# A nanobody against a DJ-1/PfpI domain protein

The target, a DJ-1/PfpI domain-containing protein from Oceanospirillales: MPCPGVLRHVKGSDGKPLVAGRKVTGFSNSEEEAVGLTNVVPFLVEDMLKDQGGQYSKGDDWSSYVLVDGLLITGQNPGSSEATAQALLNKLS

The starting nanobody: QVQLQESGGGLVQAGGSLRLSCAASGTTDYIAIMGWYRQAPGKEREFVAAITRGGSTKYADSVKGRFTISRDNAKNTVYLQMNSLKPEDTAVYYCAVFEAYEGYYYYEPYWGQGTQVTVSS

The site comprised a target helix bearing Glu82, Ala85, Gln86, Leu88 and Leu89, the adjoining Leu92, a strand from Leu72 to Gly75, and the N-terminal segment. The binder's CDR1 and CDR2 faced the helix, while CDR3 followed the strand. Numbering is sequential along each chain and follows no antibody scheme. All structures and binding effects described here were computed, and none was measured. Each design was made from the best so far, called the working design.

1. The p.Lys58Met variant was predicted to bind less strongly than the starting nanobody. Lys58, in CDR2, had rested on target Leu89 and hydrogen-bonded to the backbone of Asn90 and Leu92. The variant could not be placed reliably, but methionine lacks the ammonium group that probably suited this helix end.

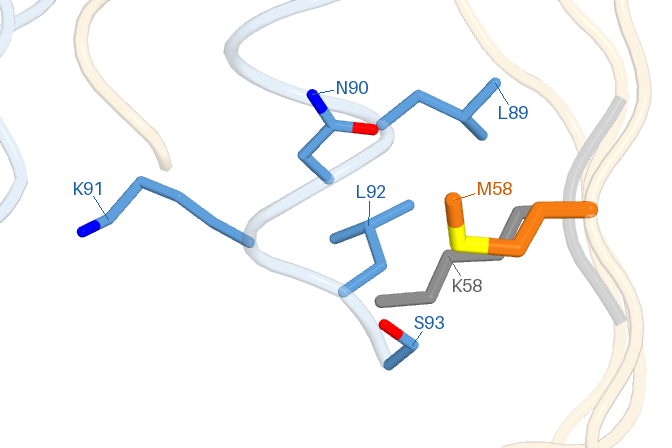
Substitution p.Lys58Met near target Leu89, Asn90 and Leu92, with the old side chain gray, the new one orange and target residues blue. These views use one predicted model apiece and draw its polar contacts as dashes; some don't hold up in repeat predictions, and the text doesn't count them.

2. Judged against the working design, p.Gly103Tyr conferred essentially no change in predicted binding and was not kept. In CDR3, Gly103 had made a backbone hydrogen bond with target Gly75. Tyrosine lost it and only grazed Pro4 and Ile73 to Gly75, while binder Tyr104 left target Val6. These losses did not explain the neutral result.

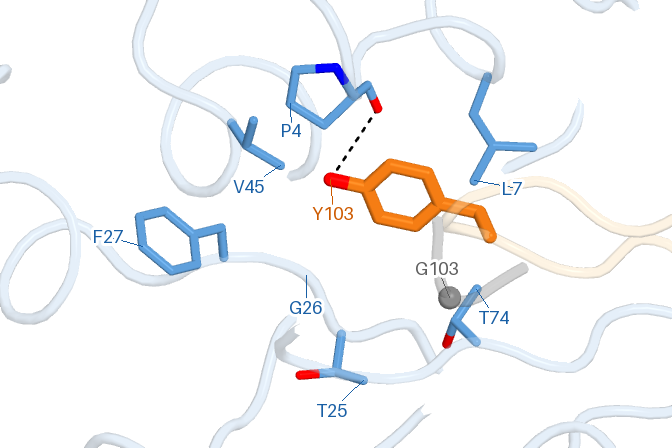
Substitution p.Gly103Tyr with target Pro4, Leu7, Phe27 and Thr74.

3. The pair p.Ile33Ala and p.Phe98Leu was predicted to be strongly affinity-lowering. Ile33 in CDR1 and Phe98 in CDR3 had together covered target Ala85, Leu88, Leu89 and Leu92. No dependable binding geometry emerged. Shrinking both probably left this nonpolar patch poorly covered, although their effects could not be separated.

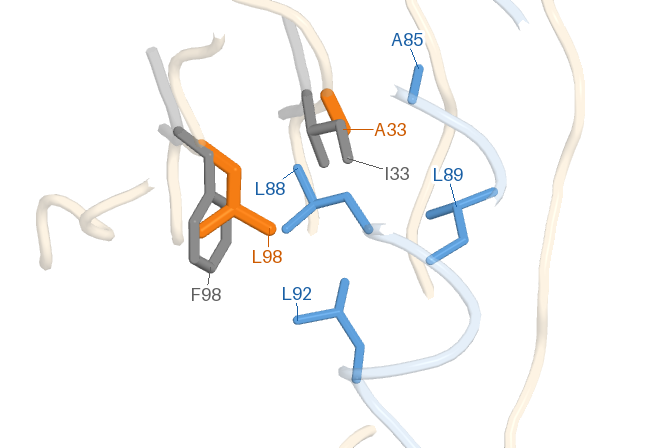
Substitutions p.Ile33Ala and p.Phe98Leu with target Ala85, Leu88, Leu89 and Leu92.

4. With p.Thr52Val, modelled binding was weaker than in the working design. Valine preserved this CDR2 residue's contacts with target Ala85 and Leu89 but lost its hydrogen bond to Glu82. Binder Ile33 and Tyr105 also each lost a helix contact. Since valine and threonine are similar in shape, the missing hydroxyl was the likely cause.

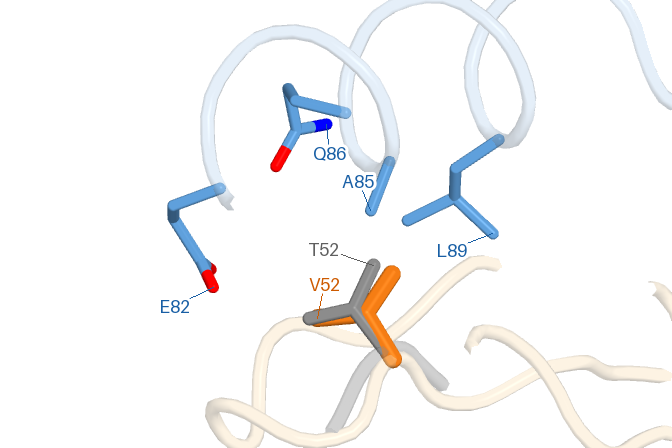
Substitution p.Thr52Val with target Glu82, Ala85, Gln86 and Leu89.

5. Substitution p.Gly103Ser conferred improved predicted binding and entered the working design. Serine lay against target Thr74, and the backbone bond to Gly75 passed to binder Glu102. Binder Tyr104 gave up target Val6 and Leu7 to pair its backbone with Ile73. The gain may have come from this altered register along the strand.

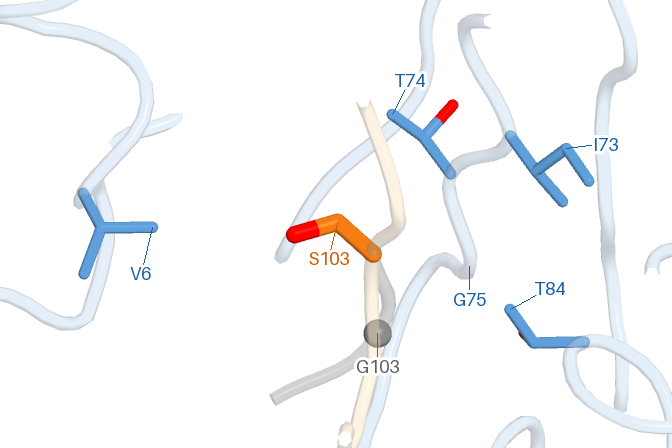
Substitution p.Gly103Ser with target Ile73, Thr74 and Gly75.

6. Variant p.Tyr104Arg was affinity-lowering in the model. Tyr104 had made a backbone bond with target Ile73 and nonpolar contacts with Ile73 and Leu88. Arginine kept only glancing contacts along the strand and the following loop, suggesting that a long, charged side chain suited this position poorly.

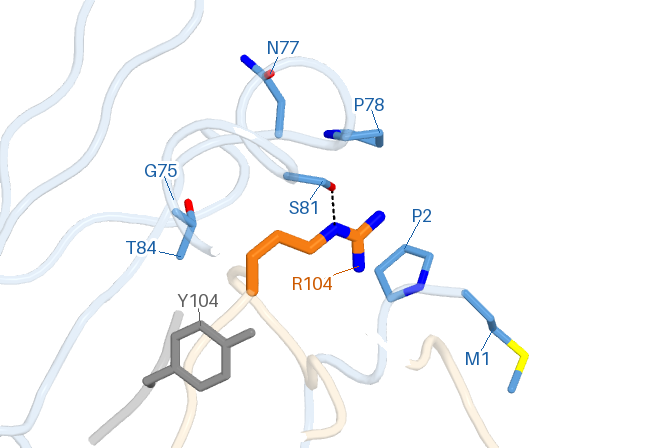
Substitution p.Tyr104Arg with target Gly75, Asn77, Pro78 and Thr84, the old binder overlaid on the new pose.

7. The p.Ala50Pro variant was expected to bind far less strongly than the working design. Ala50, in CDR2, had only brushed target Leu89 and Leu92, and the variant's placement was uncertain. Proline restricts the backbone and lacks an amide hydrogen, so it may have distorted the binder's own strand.

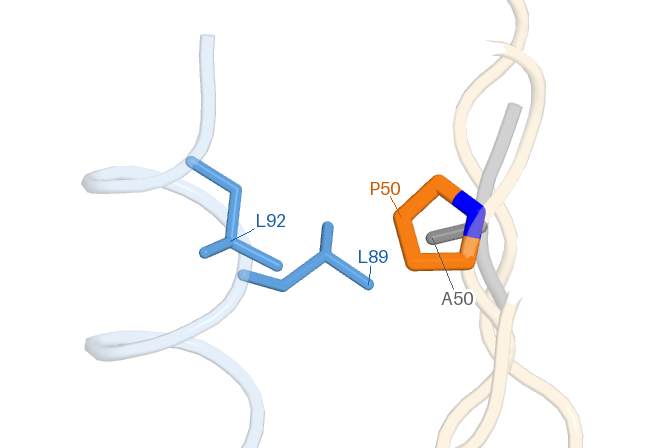
Substitution p.Ala50Pro with target Leu89 and Leu92.

8. Together, p.Tyr101His and p.Tyr104Phe conferred diminished predicted binding. In CDR3, His101 lost the backbone bond to target Ser81 and merely skimmed Cys3. Phe104 left Ile73 and Leu88 for Val6 and Leu7, and the bond to Gly75 returned to binder residue 103. The loop seemed to slip toward its original register, though neither substitution could be singled out.

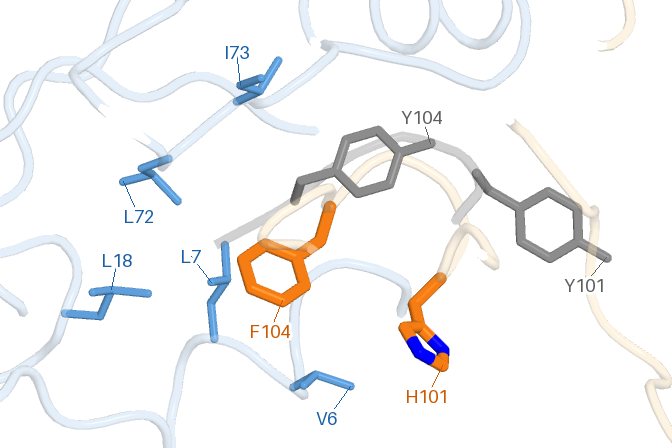
Substitutions p.Tyr101His and p.Tyr104Phe with target Val6, Leu7 and Ile73, the old binder overlaid on the new pose.

9. The pair p.Ser103Phe and p.Tyr104His was roughly affinity-preserving in the prediction and was not retained. Phe103 exchanged target Thr74 for a nonpolar cluster of Cys3, Pro4, Val6, Leu7 and Leu72. His104 kept the backbone bond with Ile73 and the contact with Leu88, but no longer lay against Ile73. Gains and losses may have cancelled.

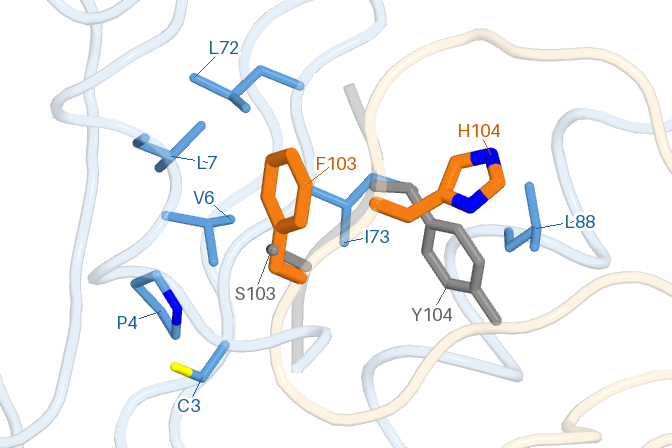
Substitutions p.Ser103Phe and p.Tyr104His with target Pro4, Leu7, Ile73 and Leu88.

10. With p.Ser103Arg, computed binding was much weaker than in the working design. The binder shifted, and arginine traded target Thr74 for marginal contacts including Phe27, Gln76 and Ser81. Binder Glu102 lost its hold on target Gly75, Asn77 and Pro78. Because aromatic residues had been tolerated at 103, charge seemed a likelier problem than bulk alone.

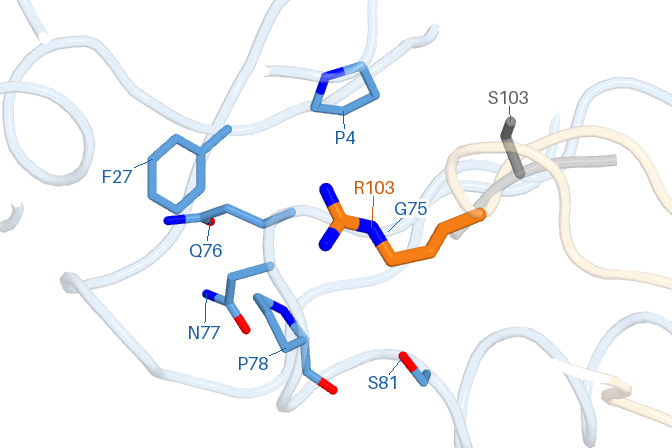
Substitution p.Ser103Arg with target Phe27, Gly75, Gln76 and Ser81.

11. Substitution p.Ala32Glu conferred greatly diminished binding in the model. This CDR1 position went from brushing target Ala85 to pressing against it, and the binder moved. Binder Ile33 lost Ala85 and Thr52 lost its bond to target Glu82, while CDR3 gained other contacts. A larger, acidic residue probably dislodged the binder from the helix.

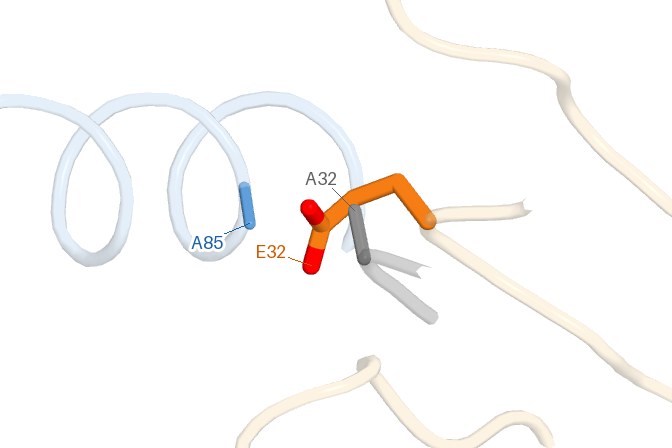
Substitution p.Ala32Glu with target Ala85.

12. Variant p.Tyr104Val was predicted to be affinity-enhancing and became the working design. Valine gave up target Leu88 but retained both the backbone bond and the nonpolar contact with Ile73, while binder Glu102 settled against Gly75. A compact, β-branched residue favors an extended backbone and may have steadied the strand pairing.

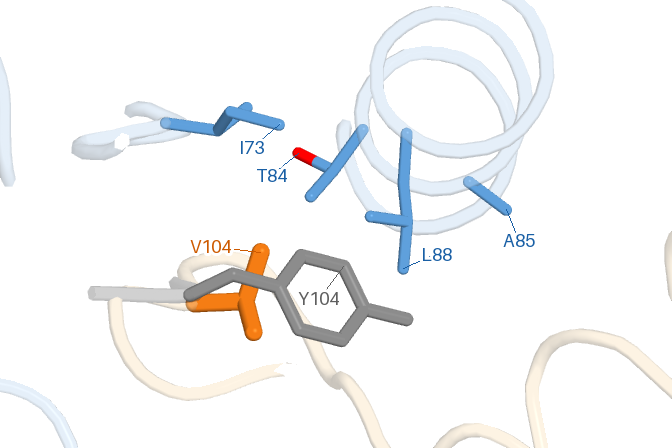
Substitution p.Tyr104Val with target Ile73, Thr84, Ala85 and Leu88.

13. The variant carrying p.Glu102Leu and p.Tyr107Asn was predicted to bind more strongly, and both substitutions were carried forward. Leu102 kept the backbone bond with target Gly75 and lost that to Thr84, but nestled among Cys3, Pro4, Asn77, Pro78, Ser80 and Ser81. Binder Ser103 gained a hydrogen bond to the Cys3 backbone. Asn107, also in CDR3, made no lasting contact where tyrosine had met target Leu71 and Leu88. Burial of the leucine was a plausible source of the gain, but this design did not isolate it.

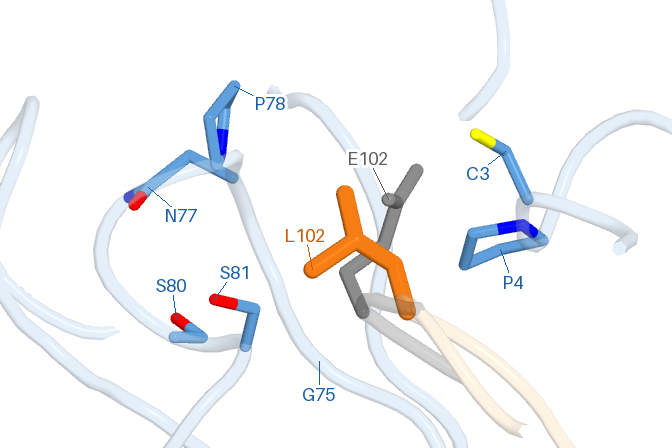
Substitution p.Glu102Leu with target Cys3, Pro4, Asn77, Pro78 and Ser81.

14. Judged against the new working design, p.Val104Asp conferred sharply diminished predicted binding. Aspartate kept the backbone bond with target Ile73 but lost the nonpolar contact. The bond alone was apparently insufficient, and a carboxylate was probably costly to strip of water here.

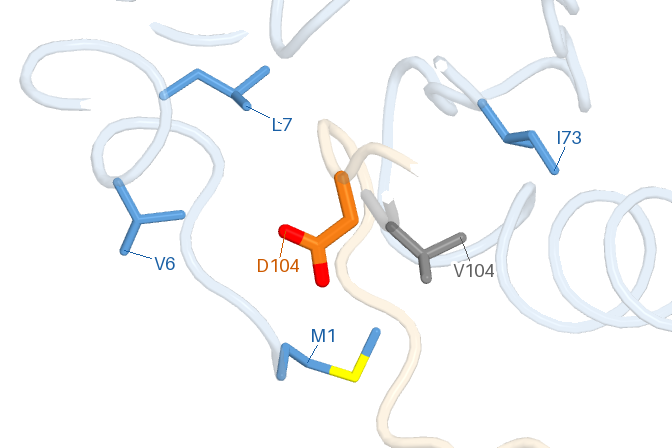
Substitution p.Val104Asp with target Met1, Val6, Leu7 and Ile73.

15. Variant p.Phe98Tyr was about affinity-preserving in the model and was not adopted. Both rings lay against target Leu88 and Leu92, and the added hydroxyl found no evident partner.

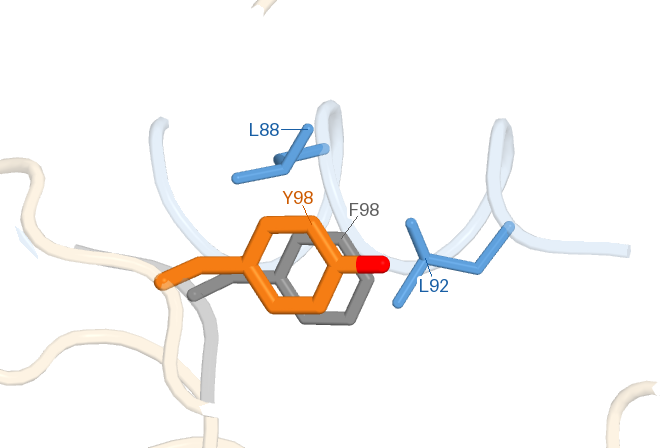
Substitution p.Phe98Tyr with target Leu88 and Leu92.

16. With p.Ser56Thr and p.Phe98Arg, expected binding was weaker than in the working design. In CDR2, Thr56 kept serine's hydrogen bond to target Gln86 and added contact with Leu89. Arg98 still reached Leu88 and Leu92, while binder Tyr105 lost target Leu72. A charge beside two leucines was the more plausible liability, though it was not tested alone.

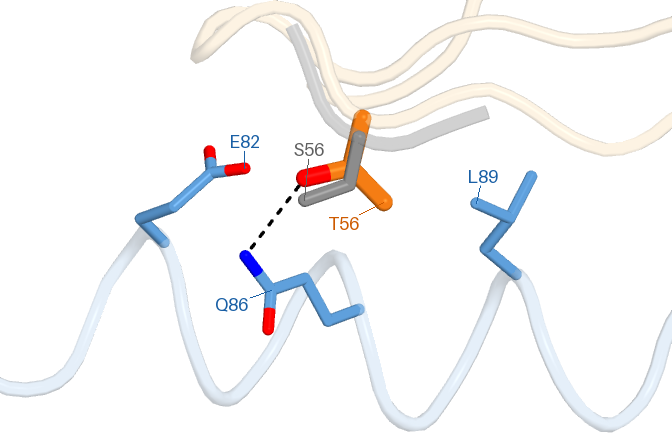
Substitution p.Ser56Thr with target Glu82, Gln86 and Leu89.

17. The pair p.Lys58Val and p.Leu102Glu conferred diminished predicted binding. Val58 touched target Leu89 and Ser93 but lost the hydrogen bonds to Asn90 and Leu92. Glu102 made backbone bonds to Ser81 and Thr84 yet relinquished Cys3, Pro78 and Ser80. Either loss could have contributed.

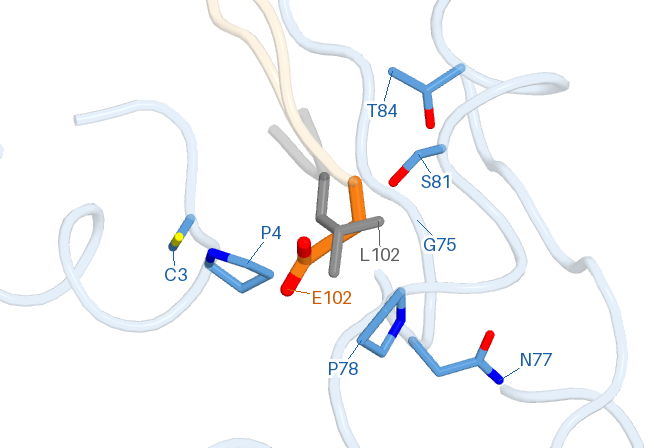
Substitution p.Leu102Glu with target Cys3, Pro4, Pro78, Ser81 and Thr84.

Design 13 was the best overall, carrying p.Glu102Leu, p.Gly103Ser, p.Tyr104Val and p.Tyr107Asn. It was predicted to bind far better than the starting nanobody, with a confidently modelled interface.

Its sequence: QVQLQESGGGLVQAGGSLRLSCAASGTTDYIAIMGWYRQAPGKEREFVAAITRGGSTKYADSVKGRFTISRDNAKNTVYLQMNSLKPEDTAVYYCAVFEAYLSVYYNEPYWGQGTQVTVSS

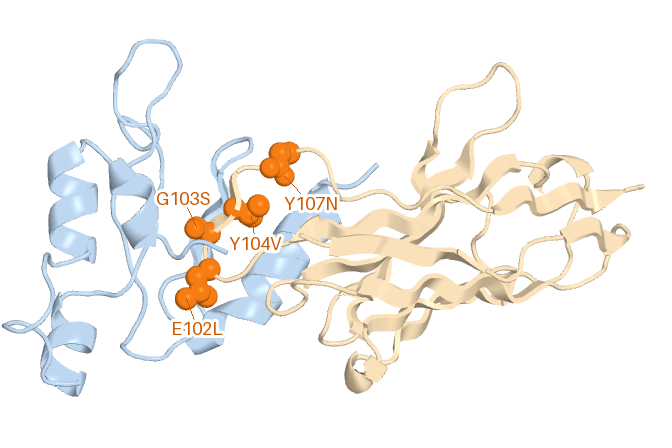
The final complex, with the target pale blue, the binder pale orange and side chains differing from the start as orange spheres.

## What the target wanted

On the helix, the predictions favored nonpolar cover for target Leu88, Leu89 and Leu92, supplied by binder Ile33, framework Phe47 and an aromatic residue at 98. They also favored polar anchors: binder Thr52 and the Gly54 backbone for target Glu82, Ser56 for Gln86, and Lys58 for the helix end.

Along the strand, they favored backbone pairing of binder residues 102, 104 and 106 with target Gly75, Ile73 and Leu71. The preferred side chains were a small, polar serine at 103, a compact, nonpolar valine at 104 and, less certainly, leucine at 102.

The predictions disfavored arginine at 103, either charge at 104, glutamate at 32, proline at 50, loss of the donors at 52 and 58, and shrinking 33 and 98 together.